The target is an Hpt domain-containing protein from a Campylobacteraceae bacterium.

Target sequence: MKIDIESLAAKLGFENEEVAMLLEMFLETAHASMQALKVAIEMDDFDAIREHAHSIKGSAANLTLEPLYLAAKTLEEAAKAQQAIDYMQHYAQLEALISEISVPEVI

Starting nanobody, numbered sequentially: EVQLVESGGGLVQAGGSLRLSCVASGISFDRPILAWYRQPPGNERDWVATIFGDLTRYADSVKGRFTVSRDNAKNTLYLQMNSLEPEDTATYYCWDFANRIWGQGTLVTVSS

Predicted starting complex, target first:
């Protein structure tokens, strides 16, 4: 999803620099959760899938990142109910949403 | 109702340490973003530290001296303050990004 830092800062009541810091922290946490989520899906570990989807959902909610929140919520609920869905397809949807937030990584 | 209550402030000598607590009621700390701010006498609120999941970030003025942590089971956010300086004198507040609320504050006075 695309982020307008000025709009988000106004919505949250913070300066652009504070929001940029929060987004950097969000991306760092989200990338770690996505790595763990992928492993959990490969292992058919529903409790771990739910746990890592919940983490992404909570982070997205705090920053009002609605498309990401809804995608993570769907995955969390499916894992909690152990539904037979294509978890890797939902993982790919999350990854796509997060990648649109991501600034190219400095190596 | 969501409520944040800070405690642990007091008078301390320069070079000393204090541990502040912020206890939440009416919410769960499963929300990942919490922060400490401080307001020196006669000045505006300044950012001190943010905790986001397991990640932490600090203002340059407190790096290496202050540590933020939390205990989700107790709904408590902590600020460990070491090597305190007179410039750290302020009312310290916790902030919840999800509910956009402040606590009442706890006064820290650092004497030389």
């Amino acid at each position: 999803m695309k982020i307008d830092i000025e709009s988000l800062a106004a919505k949250l009541g913070f300066e652009n620099e504070e929001v940029a810091m929060l987004l950097e922290m969000f991306l760092e946490t989200a990338h770690a959760s996505m790595q763990a989520l992928k492993v959990a899906i490969e292992m058919d570990d529903f409790d771990a899938i739910r746990e890592h989807a919940h983490s992404i959902k909570g982070s997205a909610a705090n920053l009002t990142l609605e498309p990401l929140y809804l995608a993570a919520k769907t995955l969390e609920e499916a894992a909690k109910a152990q539904q037979a869905i294509d978890y890797m397809q939902h993982y790919a949807q999350l990854e796509a949403l997060i990648s649109e937030i991501s600034v190219p990584e400095v190596i | 109702e969501v409520q944040l209550v800070e405690s642990g402030g007091g008078l301390v000598q320069a070079g000393g340490s204090l541990r502040l607590s912020c206890v939440a009621s009416g919410i769960s700390f499963d929300r990942p973003i919490l922060a400490w701010y401080r307001q020196p006498p006669g000045n505006e609120r300044d950012w001190v530290a943010t905790i986001f999941g397991d990640l932490t970030r600090y203002a340059d003025s407190v790096k290496g001296r202050f540590t933020v942590s939390r205990d989700n089971a107790k709904n408590t956010l902590y600020l460990q303050m070491n090597s305190l300086e007179p410039e750290d004198t302020a009312t310290y507040y916790c902030w919840d990004f999800a509910n956009r609320i402040w606590g009442q504050g706890t006064l820290v006075t650092v004497s030389s």

All structures and changes in binding here are a computer model's predictions, not measurements.

## Candidate 1

The binder's Phe52, in CDR2, packs against target Met25, Phe26, Ser59 and Leu63. Is the F52L variant a weaker or stronger partner?

Prediction: Weaker than the baseline, here the starting design. The model cannot place it reliably, but leucine probably fills this largely hydrophobic site less fully than an aromatic ring.

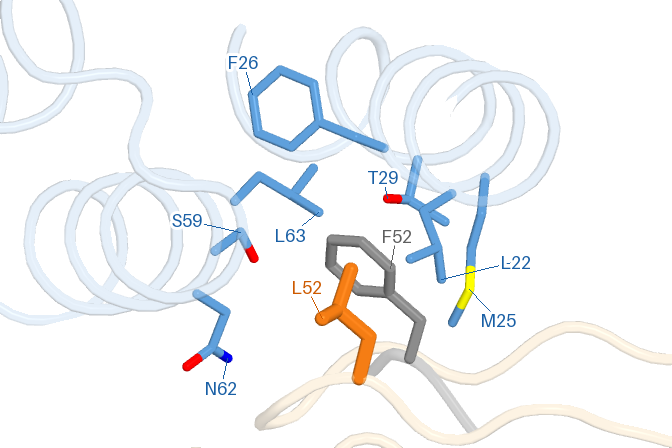
F52L beside target Met25, Phe26, Ser59 and Leu63, with the old side chain gray, the new one orange and target residues blue. Dashes in these pictures mark polar contacts in a single prediction; the text follows the consensus of the predictions, so the two can differ.

## Candidate 2

Binder Arg57, in CDR2, forms salt bridges with target Glu24 and Glu28 and rests on Met25. Binder Arg100, in CDR3, hydrogen-bonds to the target's Lys11 backbone and packs against Leu12. Do R57H and R100D make the binder stick better?

Prediction: No, they make binding worse. No dependable pose emerges. Lost salt bridges are a plausible cause, though either mutation could be responsible.

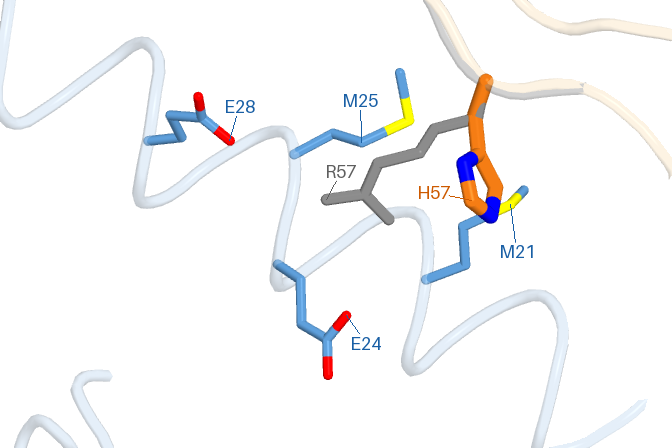
R57H, overlaid on the baseline pose, near target Glu24, Met25 and Glu28.

## Candidate 3

Binder Pro32, in CDR1, lies against target Asn62. Does P32N help binding?

Prediction: No, it binds worse. The new contacts are uncertain. Proline restricts the backbone, so asparagine may loosen the loop.

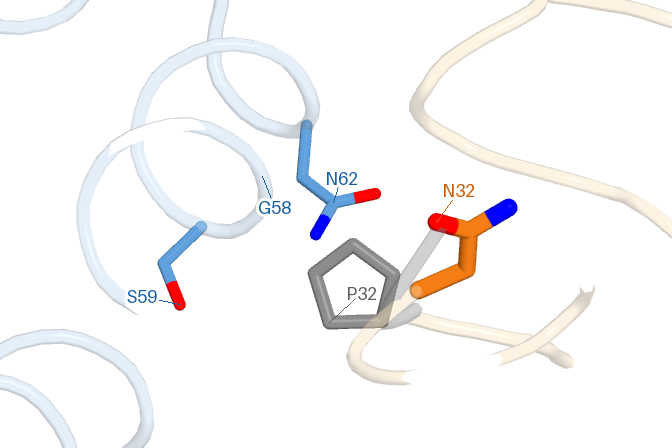
P32N near target Gly58, Ser59 and Asn62.

## Candidate 4

Binder Asp30, in CDR1, only grazes target His54, while Arg57 pairs with target Glu24 and Glu28. Does binding rise after D30N and R57D?

Prediction: No, it falls. The pose is unresolved, but aspartate at 57 would face two like charges. The share due to D30N is unknown.

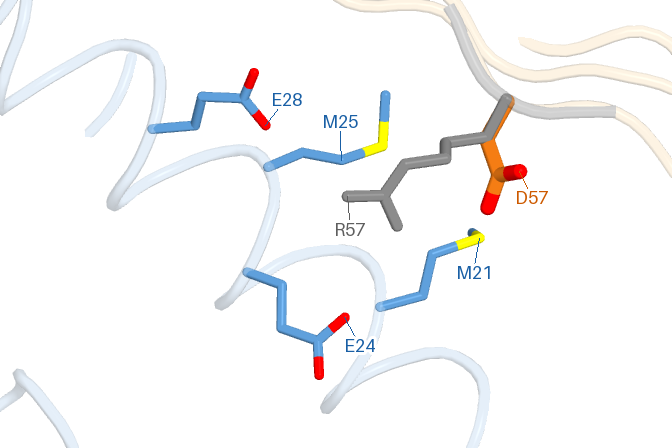
R57D, overlaid on the baseline pose, near target Glu24, Met25 and Glu28.

## Candidate 5

Binder Phe52 sits against target Met25, Phe26, Ser59 and Leu63, and its CDR2 neighbor Leu55 against Met25, Glu28 and Thr29. What is the impact of F52E and L55K?

Prediction: Strongly negative, most likely. No trustworthy arrangement is found. Both mutations put charges where hydrocarbon was packed, and shielding a charge from water is costly.

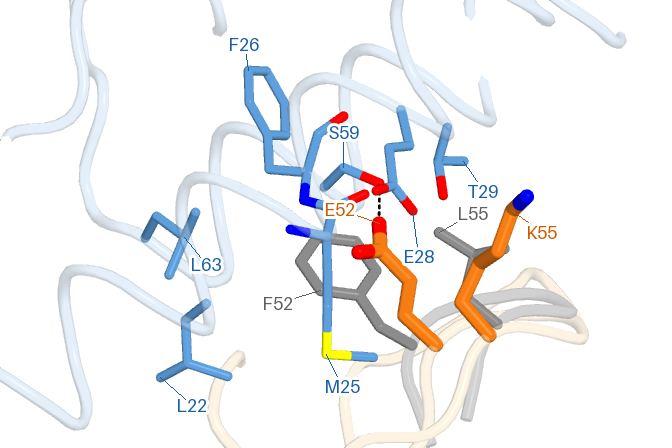
F52E and L55K near target Met25, Phe26, Glu28, Thr29 and Leu63.

## Candidate 6

Would F52N, replacing the binder's ring against target Met25, Phe26 and Leu63, be a gain or a loss?

Prediction: A loss. Although the contacts cannot be read, a small polar amide seems a poor match for these greasy side chains.

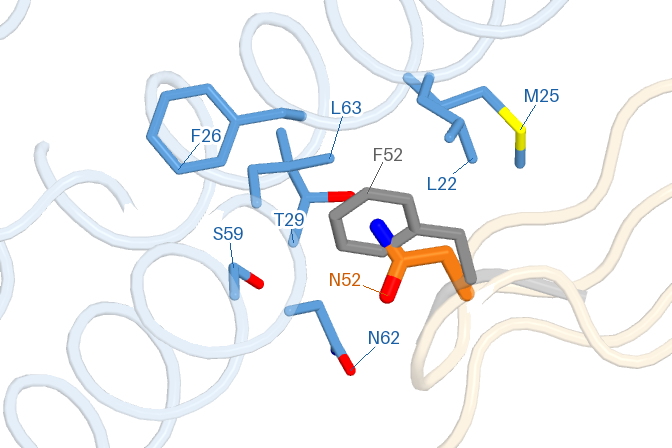
F52N near target Met25, Phe26, Ser59 and Leu63.

## Candidate 7

Binder Ile33, in CDR1, touches target Asn62 and Leu63, and Phe52 also meets Leu63. Do I33G and F52I make a weaker or stronger partner?

Prediction: Much weaker, it appears. The model settles on no clear complex. Removing one side chain and shrinking the other may hollow out the packing around Leu63.

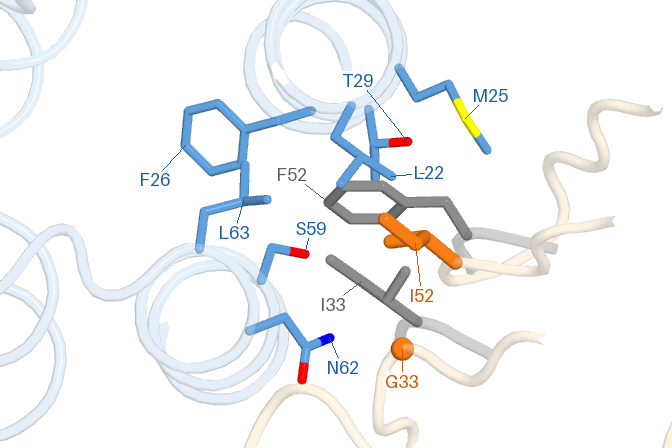
I33G and F52I near target Met25, Phe26, Asn62 and Leu63.

## Candidate 8

Binder Arg57 reaches target Glu24 and Glu28 while lying along Met25. Does R57N make the binder stick better?

Prediction: No, it makes binding worse. The geometry is uncertain, but this lone mutation suggests that arginine's charge, reach or both matter here.

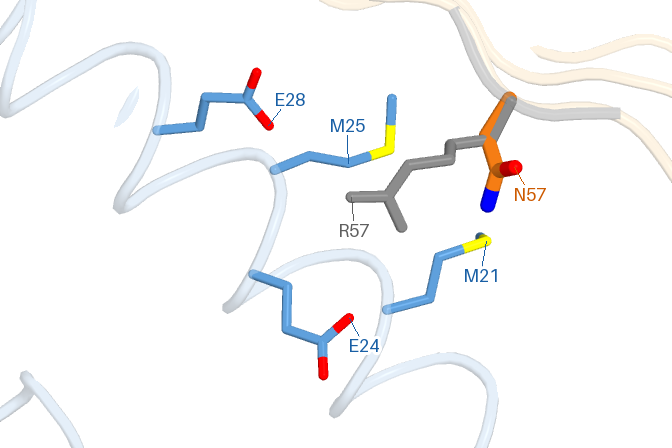
R57N, overlaid on the baseline pose, near target Glu24, Met25 and Glu28.

## Candidate 9

Binder Leu55 and Arg57 both contact target Met25 and Glu28. Do L55F and R57W improve binding?

Prediction: No, it binds far worse. With no reliable pose, the cause is conjecture: two bulky rings may crowd the helix, and tryptophan cannot form salt bridges.

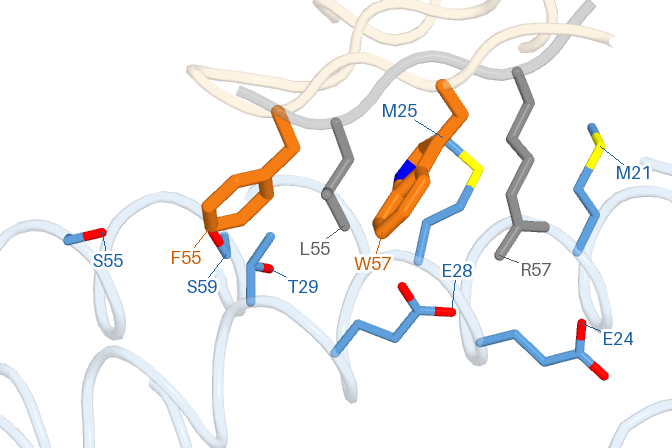
L55F and R57W near target Glu24, Met25, Glu28 and Thr29.

## Candidate 10

Binder Phe52 covers target Met25, Phe26, Ser59 and Leu63. Does binding rise after F52R?

Prediction: No, it falls sharply. The variant cannot be positioned with confidence. Arginine is large, but its charge probably finds no partner among these residues.

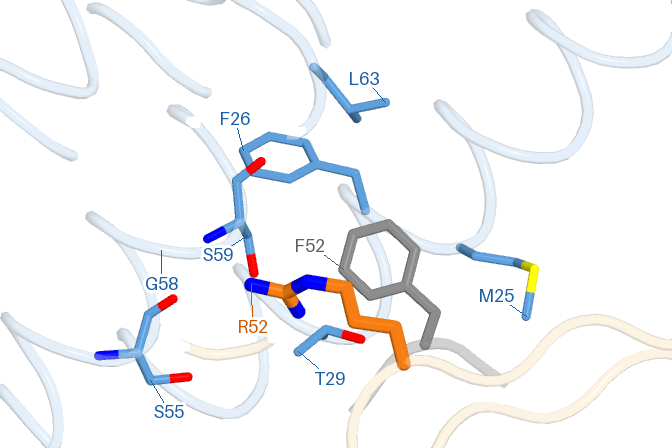
F52R, overlaid on the baseline pose, near target Met25, Phe26, Ser59 and Leu63.

## Candidate 11

Binder Arg100 hydrogen-bonds to the backbone of target Lys11 and leans on Leu12. What is the impact of R100E?

Prediction: Negative, most likely. Its contacts remain unknown, but glutamate cannot donate a hydrogen bond to a backbone carbonyl, as arginine presumably does.

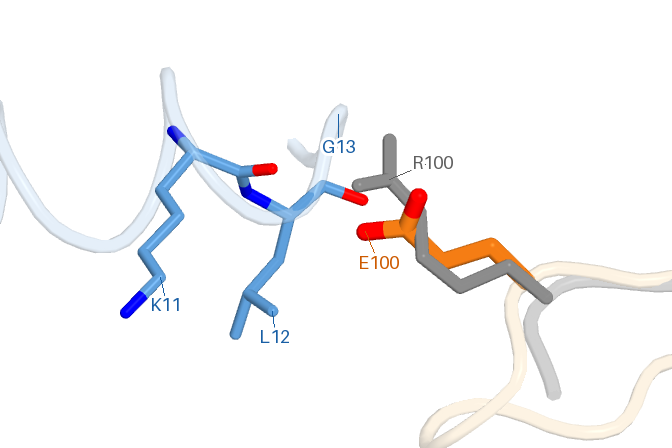
R100E near target Lys11, Leu12 and Gly13.

## Candidate 12

Binder Phe97, in CDR3, packs against target Phe14 and Leu22. Would F97S be a gain or a loss?

Prediction: A loss. The modelled placement is unreliable, though serine is probably too small and polar to cover this hydrophobic pair.

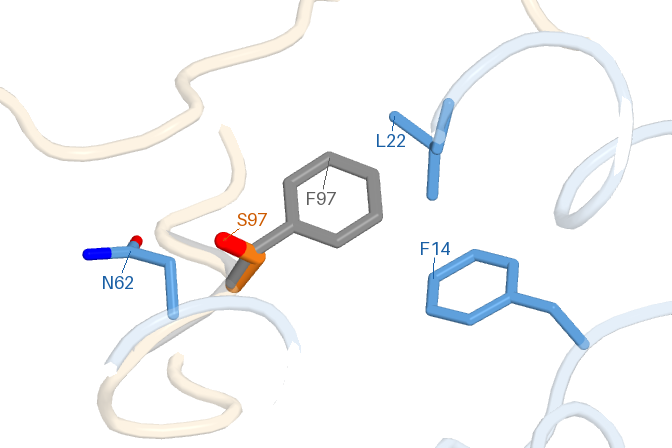
F97S, overlaid on the baseline pose, near target Phe14, Leu22 and Asn62.

## Candidate 13

Binder Phe52 and Leu55 share target Met25, with Phe52 also touching Phe26 and Leu55 touching Glu28. Do F52Y and L55E make a weaker or stronger partner?

Prediction: Much weaker, it appears. No convincing pose is obtained. The new glutamate may repel Glu28, or the tyrosine hydroxyl may be buried without a partner; the pair cannot separate these explanations.

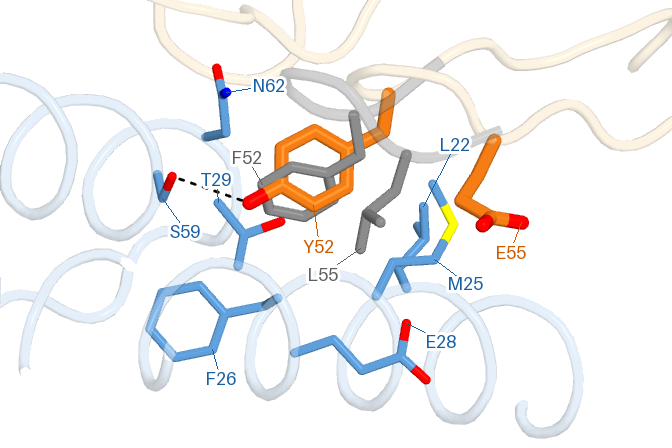
F52Y and L55E near target Met25, Phe26, Glu28 and Thr29.

## Candidate 14

Binder Ala98, in CDR3, just brushes target Asn62. Does A98V make the binder stick better?

Prediction: Yes, it improves binding. Val98 now packs against Asn62, its extra methyl groups probably closing a gap. Elsewhere, binder Thr50 gains contact with target Met21 and binder Phe97 with Glu18, while binder Ile33 leaves Leu63. A98V joins the baseline.

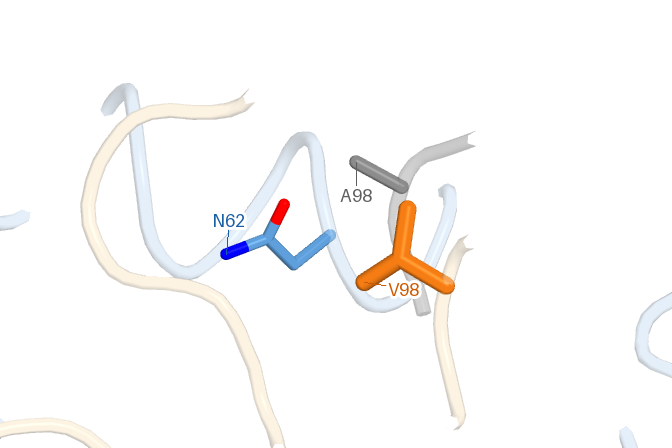
A98V beside target Asn62.

## Candidate 15

Binder Leu55 rests on target Met25, Glu28 and Thr29. Does L55V help binding?

Prediction: Yes, binding goes up. Valine keeps all three partners. Binder Arg100 picks up target Phe14, and binder Phe97 loses Glu18. A compact hydrophobic side chain may sit more comfortably here, though the contacts do not clearly explain the gain. The baseline now carries A98V and L55V.

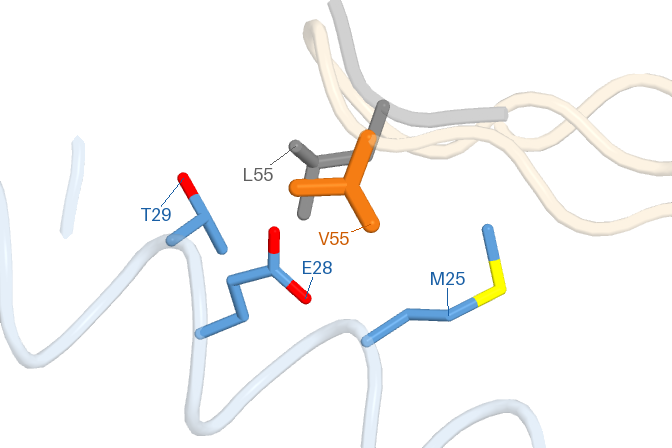
L55V beside target Met25, Glu28 and Thr29.

## Candidate 16

In this baseline, binder Trp95 in CDR3 only skims target Phe14. Binder Arg100 packs against Leu12 and Phe14 and hydrogen-bonds to the Leu12 backbone. Does binding rise after W95V and R100N?

Prediction: No, it falls. Val95 packs against Phe14, and Asn100 keeps both the hydrogen bond and the Phe14 contact but no longer packs on Leu12. That loss may matter, as may removing tryptophan's bulk from the binder.

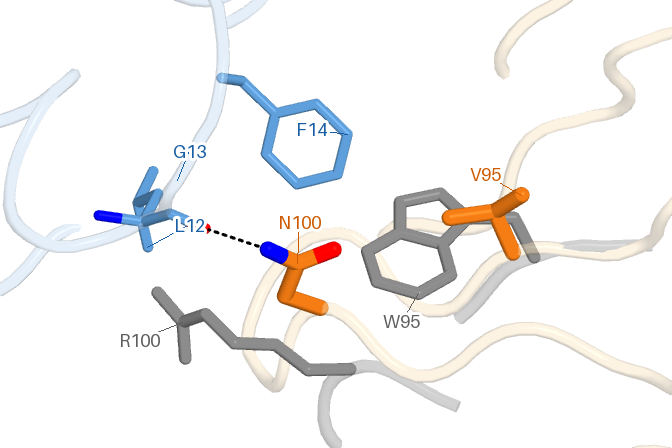
W95V and R100N near target Leu12, Gly13 and Phe14.

## Candidate 17

Binder Phe52 contacts target Met25, Phe26, Ser59 and Leu63, and binder Val98 contacts Asn62. What is the impact of F52L with V98A?

Prediction: Negative, most likely. Leu52 retains only Met25 and Phe26, and Ala98 scarcely reaches Asn62. Binder Ile33 regains Leu63 and forms a backbone hydrogen bond to Asn62, while binder Arg31 loses such a bond and Arg100 loses Phe14. Both smaller side chains probably underfill their sites, consistent with candidates 1 and 14.

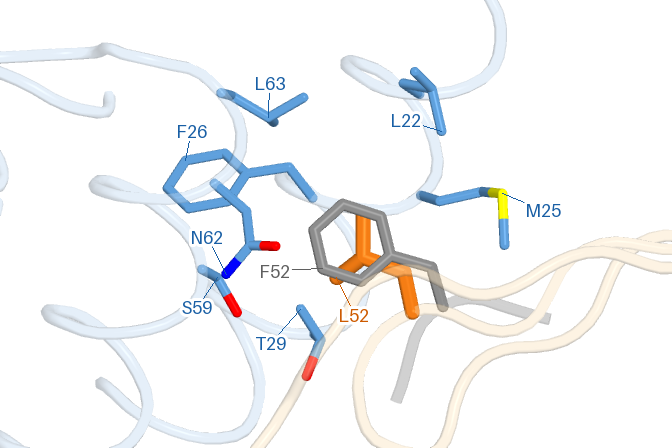
F52L near target Met25, Phe26, Ser59 and Leu63.

## Candidate 18

Binder Arg31, in CDR1, packs against target Ser55 and makes a backbone hydrogen bond to Asn62. Binder Phe52 meets Met25, Phe26, Ser59 and Leu63. Would R31D with F52W be a gain or a loss?

Prediction: A gain. Trp52 keeps all four partners and adds target Leu22, while Asp31 only grazes Ser59 and Asn62. Binder Phe97 gains target Glu18 and Met21. Binder Asp30 loses a hydrogen bond to target His54, and binder Val55 and Val98 stop packing on Thr29 and Asn62, respectively. The larger ring plausibly fills the site better, but neither mutation is tested alone. Both enter the baseline.

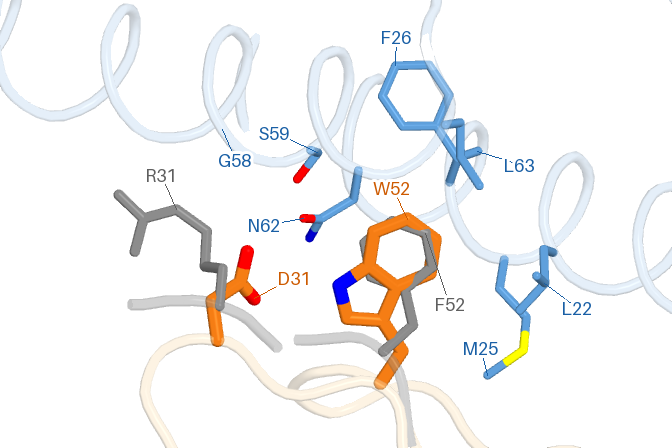
R31D and F52W near target Leu22, Met25, Phe26, Ser59, Asn62 and Leu63.

## Candidate 19

Binder Thr50, in CDR2, packs against target Met21 and Met25. Is the T50S variant a weaker or stronger partner?

Prediction: Weaker, it appears. Serine still touches both methionines, but binder Trp52 loses target Leu22. Threonine's methyl group may help support the packing nearby. The baseline keeps Thr50.

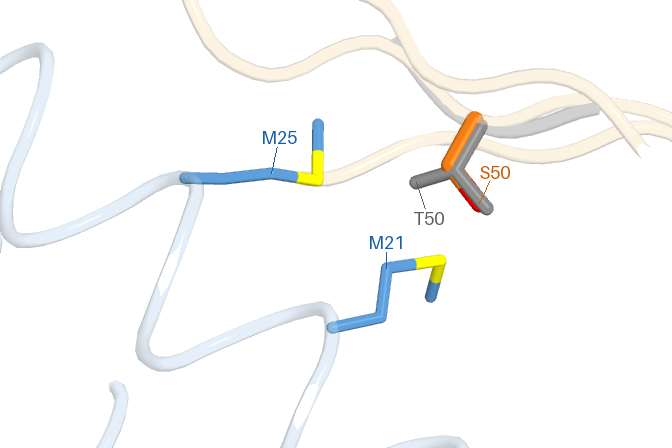
T50S beside target Met21 and Met25.

## What the predictions favor

The best design is candidate 18, carrying R31D, F52W, L55V and A98V. It is predicted to bind far better than the starting nanobody, with a confidently modelled interface.

Final sequence: EVQLVESGGGLVQAGGSLRLSCVASGISFDDPILAWYRQPPGNERDWVATIWGDVTRYADSVKGRFTVSRDNAKNTLYLQMNSLEPEDTATYYCWDFVNRIWGQGTLVTVSS

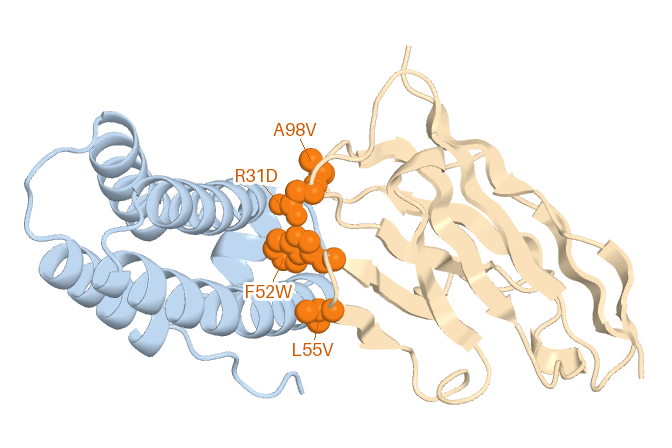
The final complex, with the target pale blue, the binder pale orange and side chains that differ from the start as orange spheres.

The predictions favor aromatic coverage of the target's hydrophobic surface. Binder position 52 suits a large ring against Leu22, Met25, Phe26, Ser59 and Leu63; the best design has tryptophan, which arrives together with Asp31. Binder Phe97 covers target Phe14, Glu18, Met21 and Leu22. Smaller side chains complete the fit: valine at 55 and 98, threonine at 50, proline at 32, and Ile33 against target Asn62.

Around this core, the model favors arginine at binder position 57, paired with target Glu28, and at 100, hydrogen-bonded to the target's Leu12 backbone. The binder's framework contributes Tyr37, hydrogen-bonded to target Glu18, and Trp47, against Met21, though neither is varied.

The predictions argue against smaller or charged residues at 52, serine at 50 or 97, and replacing either interface arginine. Charged or bulky residues at 55 also look unfavorable, although they appear only alongside other mutations.